Researcher: The target is a DUF2007 domain-containing protein from Cytophagales: MGNWVTVFKEKDRMRAELLKNELENNNIETVILDKVDHNYPVLGIVEIKVLESQKTLAEQIINDFRIDD

The starting antibody Fv is: VH: QVQLVQSGAEVKKPGSSVKVSCKASGYTFTPILINWVRQAPGQGLEWMGEIALESGGAYYNEKFKAKATITADKSTSTAYMELSSLRSEDTAVYYCARNSLYDSLLLAYWGQGTTVTVSS VL: DIQMTQSPSSLSASVGDRVTITCRASQDIENSLNWYQQKPGKAPKLLIYYTKWLQSGVPSRFSGSGSGTDFTFTISSLQPEDIATYFCQQFNDFLWTFGGGTKVEIK

Structure prediction before any mutation:
Amino acid sequence: MGNWVTVFKEKDRMRAELLKNELENNNIETVILDKVDHNYPVLGIVEIKVLESQKTLAEQIINDFRIDD
Amino acid sequence: QVQLVQSGAEVKKPGSSVKVSCKASGYTFTPILINWVRQAPGQGLEWMGEIALESGGAYYNEKFKAKATITADKSTSTAYMELSSLRSEDTAVYYCARNSLYDSLLLAYWGQGTTVTVSS
Amino acid sequence: DIQMTQSPSSLSASVGDRVTITCRASQDIENSLNWYQQKPGKAPKLLIYYTKWLQSGVPSRFSGSGSGTDFTFTISSLQPEDIATYFCQQFNDFLWTFGGGTKVEIK
């Protein structure tokens, strides 16, 4: 079993799901970890994790997916 | 285009309070999250907390929870921060900053800062 | 709280010099680190996000690297317009913290 590493963090769950779908469309197995803090009433913090062996490819896809302002 | 415009400089006496405003404008694909960051004279940056403009939900750095109250008026896209029981140590520039259009964890847009001076 | 220790606190270099600034986190923050530039009297400006990615419009002479607890910010060839204070900032958890800053000056 390989190690899962965080490649992206997001407060907007919907955007995290879109990115997860993009990664999976490129054959990268992806999990979402939703961190909860009882004192955090704002949007949650969502981590997108991939296997370490696919980290570099995932990072390229994420960078291409992101539109800088 | 995204802009954050803050209220003007304030000079206050110890024991009083001040309310700083931060008006956000411009289109966004992500929720508008306004963060407050202070910078005392000659010092670094300290994150104070954040608020979602839509819901009014706020989250504080525990260090500032007794000093600051962060609120929002979604109808005017304005965040507010009220500092209570002012002391000379509260003298600082207070910035608001908001998330990137495409990444809610990146502070891509900053207001011009509001200088609050507390002196007797 | 995750403390960010930034060094040096100030430096002076010539135009064209390579400038290196470091940040050390008190615990593992993976790649959750940003770099900001602040010119006198101005608000901070985001330069680098997630350790190494340049914000749009940022010159390629700026770069970042590192992971875990040790991070490096580099200006490959210092320009006069790069006079500023530079801050690292971690966003690993709900509480965000900044490094103490590095003031960069031209000799």

Modeller: All structures and binding effects here come from computation rather than measurement.

Researcher: Numbering each chain sequentially, with H: for heavy and L: for light, what do H:E50S, H:Y109H, L:S56R and L:F94Y do together?

Modeller: The variant ranks lower, with no reliable binding pose. The mutations remove H:E50's salt bridge to target K11 and alter side chains contacting target Y40, D68 and D69, but none can be blamed individually.

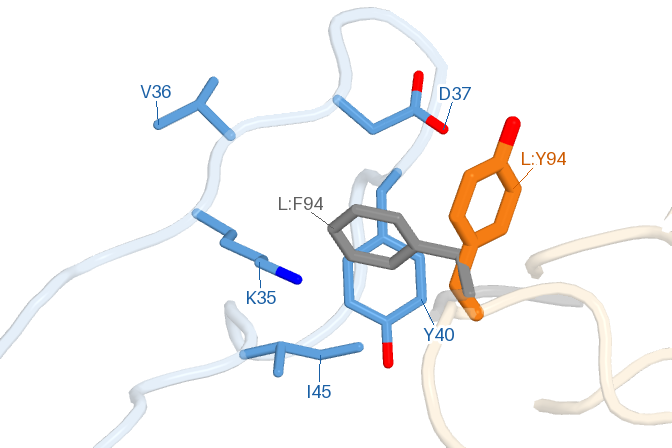
L:F94Y laid onto the earlier pose near target V36, Y40 and I45, with the old side chain gray, the new orange and target residues blue. These views use one predicted model apiece and draw its polar contacts as dashes; only those that persist from model to model count as bonds in the text.

Researcher: What about H:T30S in CDR-H1?

Modeller: The ranking is essentially unchanged. Threonine only grazes target D12 and R15, and serine makes no lasting contact, so the lost methyl group probably contributes little. The starting design remains the current lead.

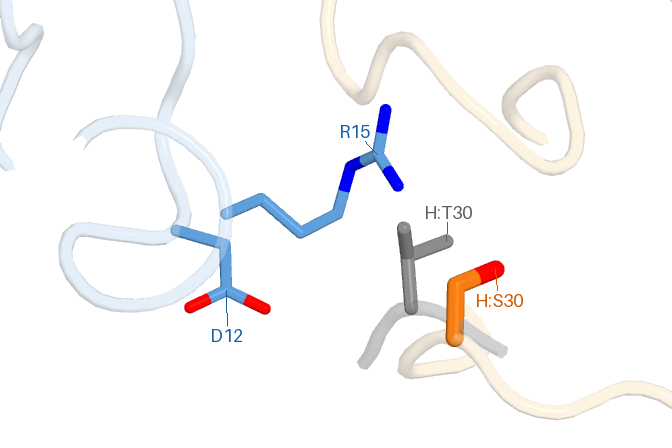
H:T30S beside target D12 and R15.

Researcher: And H:L101R with L:S32G, L:N92S and L:D93H?

Modeller: The modelled interface deteriorates, leaving the pose uncertain. Originally, L:S32 and L:N92 hydrogen-bond to target K9, while H:L101 lies against target D69. Disturbing either patch could be responsible.

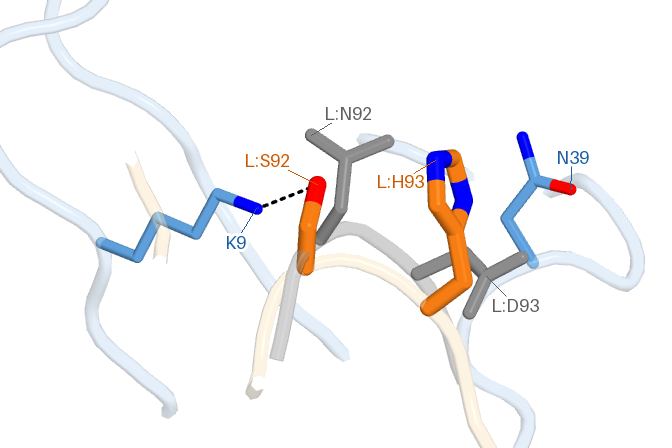
L:N92S and L:D93H with target K9 and N39.

Researcher: How does L:F94W fare alone?

Modeller: It ranks lower and has no dependable pose. This CDR-L3 phenylalanine nestles among target V36, D37, Y40 and I45, where tryptophan may be too bulky.

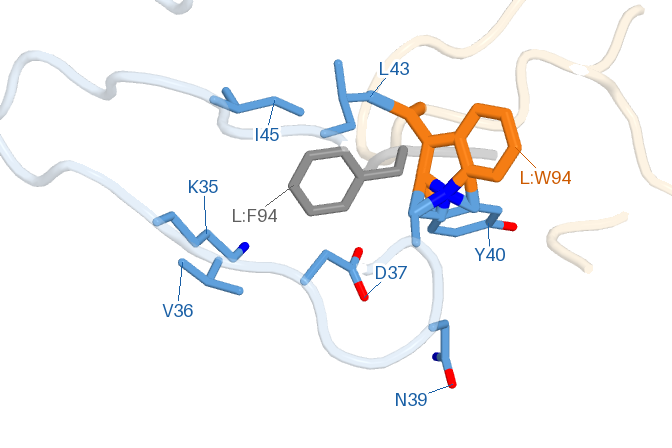
L:F94W among target V36, D37, Y40 and I45.

Researcher: What happens with H:L105D in CDR-H3?

Modeller: By the model, it is less likely to bind, and its placement is unclear. Leucine rests along target K9, E10 and K11. Despite the lysines, aspartate may suffer from bringing negative charge near E10.

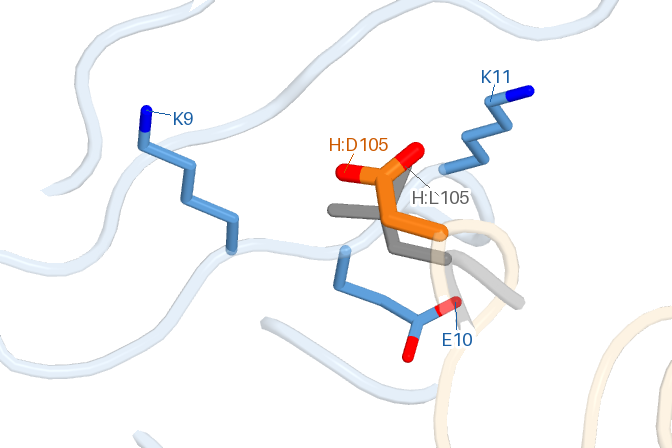
H:L105D laid onto the earlier pose beside target K9, E10 and K11.

Researcher: Take H:L33P, H:S100D, H:Y102L and H:Y109F together.

Modeller: That variant ranks lower, without a trustworthy pose. H:S100 and H:Y109 lose side chains that hydrogen-bond to target D69, and H:Y102 loses its ring beside target R15 and I67. Proline might also distort CDR-H1; these effects cannot be separated.

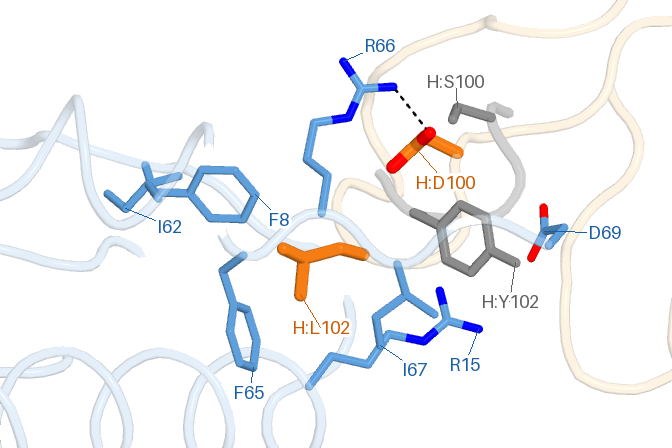
H:Y102L and H:S100D near target R15, I67 and D69.

Researcher: What does H:S104D do?

Modeller: The modelled interface deteriorates, and no convincing pose emerges. Serine hydrogen-bonds to target E10 and the backbone of K11. Aspartate lacks that donor hydroxyl and would probably repel E10.

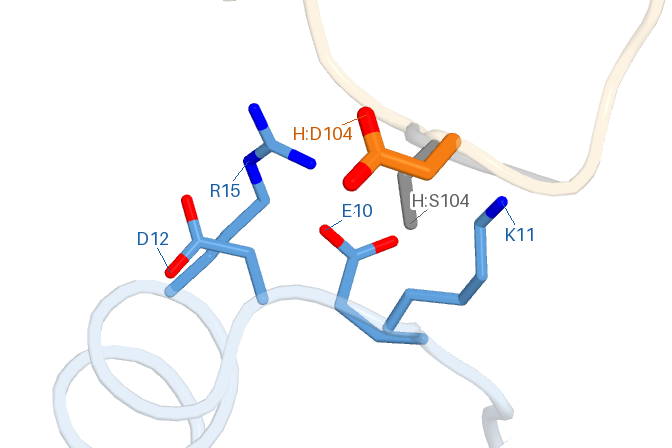
H:S104D beside target E10, K11 and D12.

Researcher: And H:Y102W?

Modeller: It ranks far higher and becomes the current lead. Tyrosine contacts target R15 and I67; tryptophan keeps I67, reaches F8 and R66, and hydrogen-bonds to D69. The broader ring seems to cover this partly hydrophobic patch better, even though H:D103 loses its salt bridge to target R66.

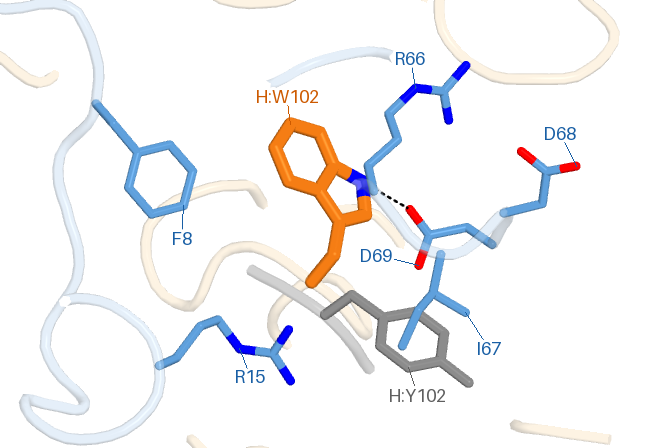
H:Y102W among target F8, R66, I67 and D69.

Researcher: On that background, what about H:A58T, H:W102L, L:K52S and L:W96L?

Modeller: The variant ranks far lower, and the model cannot place it with confidence. Losing the H:W102 ring and L:K52's salt bridge to target E59 are plausible causes, though neither is isolated. H:A58 and L:W96 make only glancing contacts in the current lead.

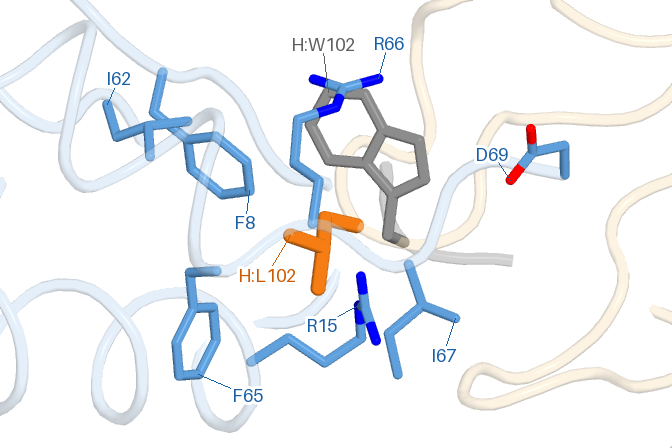
H:W102L near target F8, R66 and I67.

Researcher: What comes of H:D103N?

Modeller: The modelled interface improves greatly, making this the current lead. Aspartate sits against target F8, close to the like charge of E10. Asparagine, similar in size but neutral, hydrogen-bonds to the target K9 backbone and presumably relieves that repulsion. Meanwhile H:W102 trades target I67 and D69 for contacts with R15, I62 and F65.

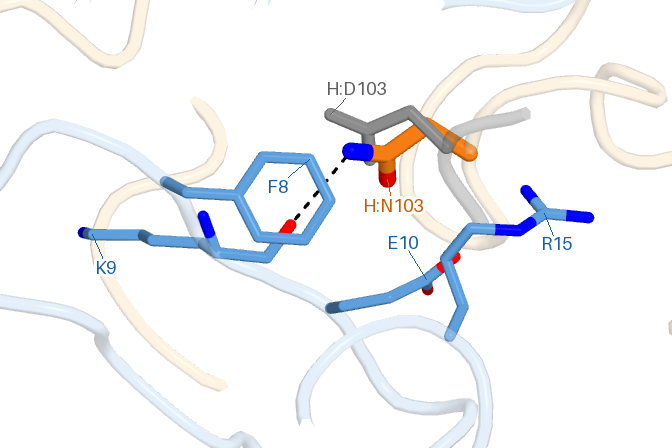
H:D103N beside target F8, K9 and E10.

Researcher: How about H:A52S, H:S104Q, L:E30I and L:S32H?

Modeller: This variant is much less likely to bind, by the model. Glutamine reaches the target D12 backbone but gives up serine's side-chain hydrogen bond to E10 and the bond to K11's backbone. The light-chain mutations forfeit hydrogen bonds to target T6 and K9. These polar losses may add up.

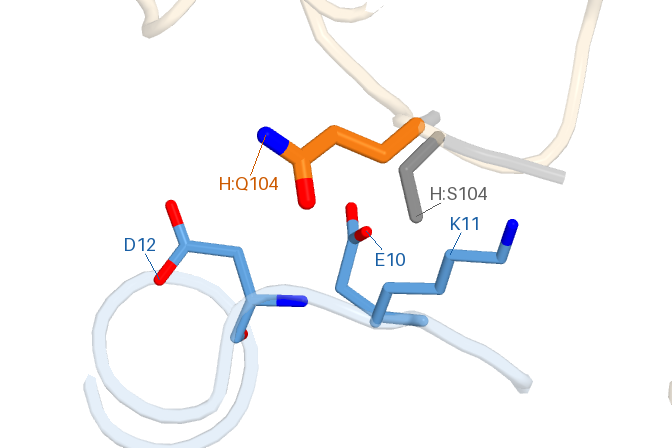
H:S104Q with target E10, K11 and D12.

Researcher: And H:L101K?

Modeller: It ranks lower. Lysine keeps the backbone hydrogen bond to target D69 but forms no salt bridge there, and it loses leucine's close fit against D69 and backbone bond to R15. H:W102 also slips away from target R15, I62 and F65, suggesting that the loop is disturbed.

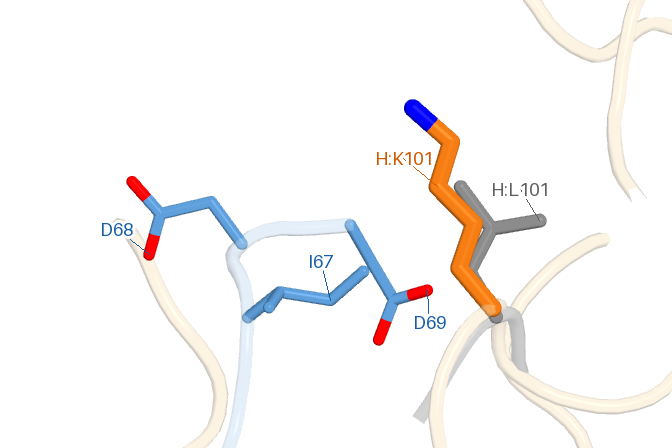
H:L101K near target I67, D68 and D69.

Researcher: What does H:P31F change?

Modeller: The ranking holds about level, so the current lead stays. Proline touches target D12, and phenylalanine adds K11 and L43, while H:W102 loses contact with target R15. Extra contact alone does not ensure a predicted gain.

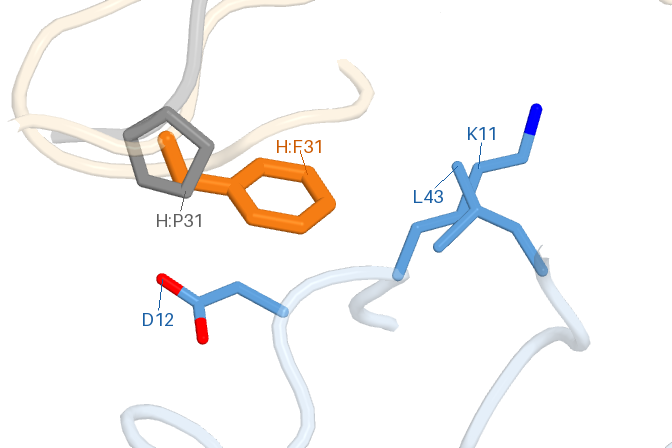
H:P31F beside target K11, D12 and L43.

Researcher: And H:N103Y?

Modeller: The modelled interface deteriorates sharply. Tyrosine leans on target F8 but loses the hydrogen bond to K9's backbone, while H:W102 loses its F8 contact. The two rings may compete for space.

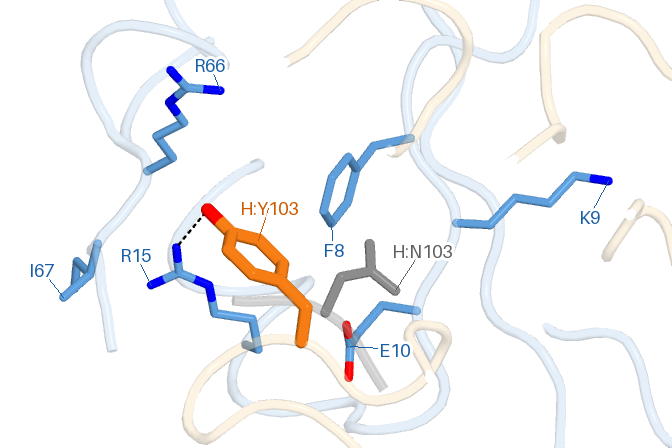
H:N103Y near target F8, K9 and E10.

Researcher: What about H:P31F combined with H:I32T, H:A58L and H:L105Q?

Modeller: It ranks higher and becomes the current lead. H:L58 rests against target Y40, which alanine only brushes, and framework residues H:Y60 and H:K65 now engage Y40 too. H:F31 adds target K11, H:T32 stays out of steady contact, and H:Q105 keeps K9 but lets go of E10 and K11. Fuller coverage of Y40 may explain the gain, but no single mutation can take the credit.

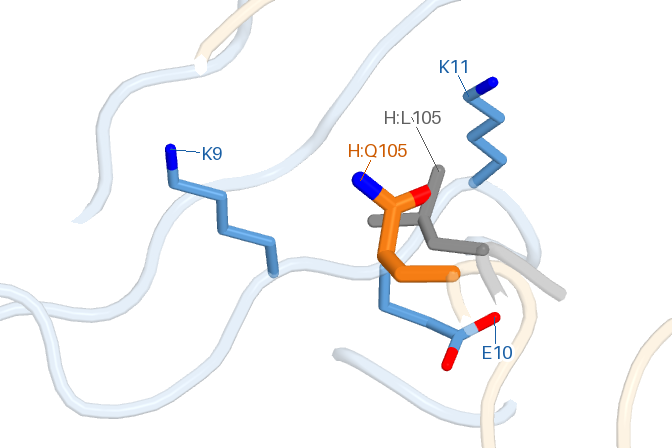
H:L105Q beside target K9, E10 and K11.

Researcher: Which design is best overall?

Modeller: That one, carrying H:P31F, H:I32T, H:A58L, H:Y102W, H:D103N and H:L105Q. It ranks far above the start, with a confidently predicted interface: VH: QVQLVQSGAEVKKPGSSVKVSCKASGYTFTFTLINWVRQAPGQGLEWMGEIALESGGLYYNEKFKAKATITADKSTSTAYMELSSLRSEDTAVYYCARNSLWNSQLLAYWGQGTTVTVSS VL: DIQMTQSPSSLSASVGDRVTITCRASQDIENSLNWYQQKPGKAPKLLIYYTKWLQSGVPSRFSGSGSGTDFTFTISSLQPEDIATYFCQQFNDFLWTFGGGTKVEIK

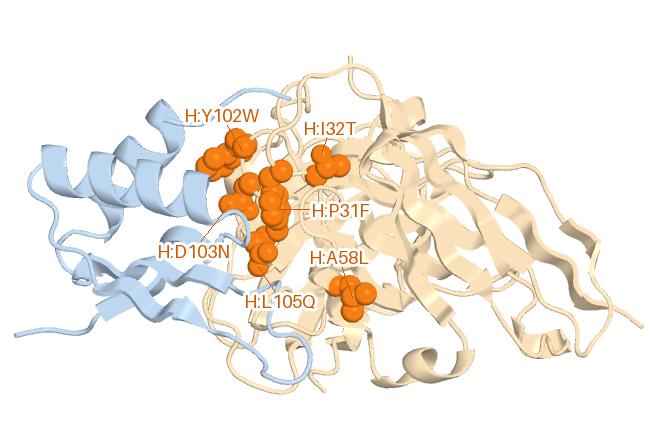
The final complex, with the target pale blue, the binder pale orange and side chains that differ from the start as orange spheres.

Researcher: So what does this target want from a binder?

Modeller: The predictions favor a large aromatic at H:102 against target F8, I62 and R66, followed by compact, neutral hydrogen-bonding residues: asparagine at H:103 and serine at H:104, along target K9 to K11. They prefer leucine to lysine at H:101 and phenylalanine to tryptophan at L:94. Leucine at H:58, beside target Y40, and glutamine at H:105 appear compatible, though their individual value is unknown.

The best design also retains salt bridges from H:E50 to target K11 and L:K52 to target E59, plus hydrogen bonds from L:E30 to target T6, L:S32 to target K9 and H:Y109 to target D69; these positions are varied only in combinations. The clearest things to avoid, by the model, are negative charge at H:103 to H:105, near target E10, and a bulky ring at H:103.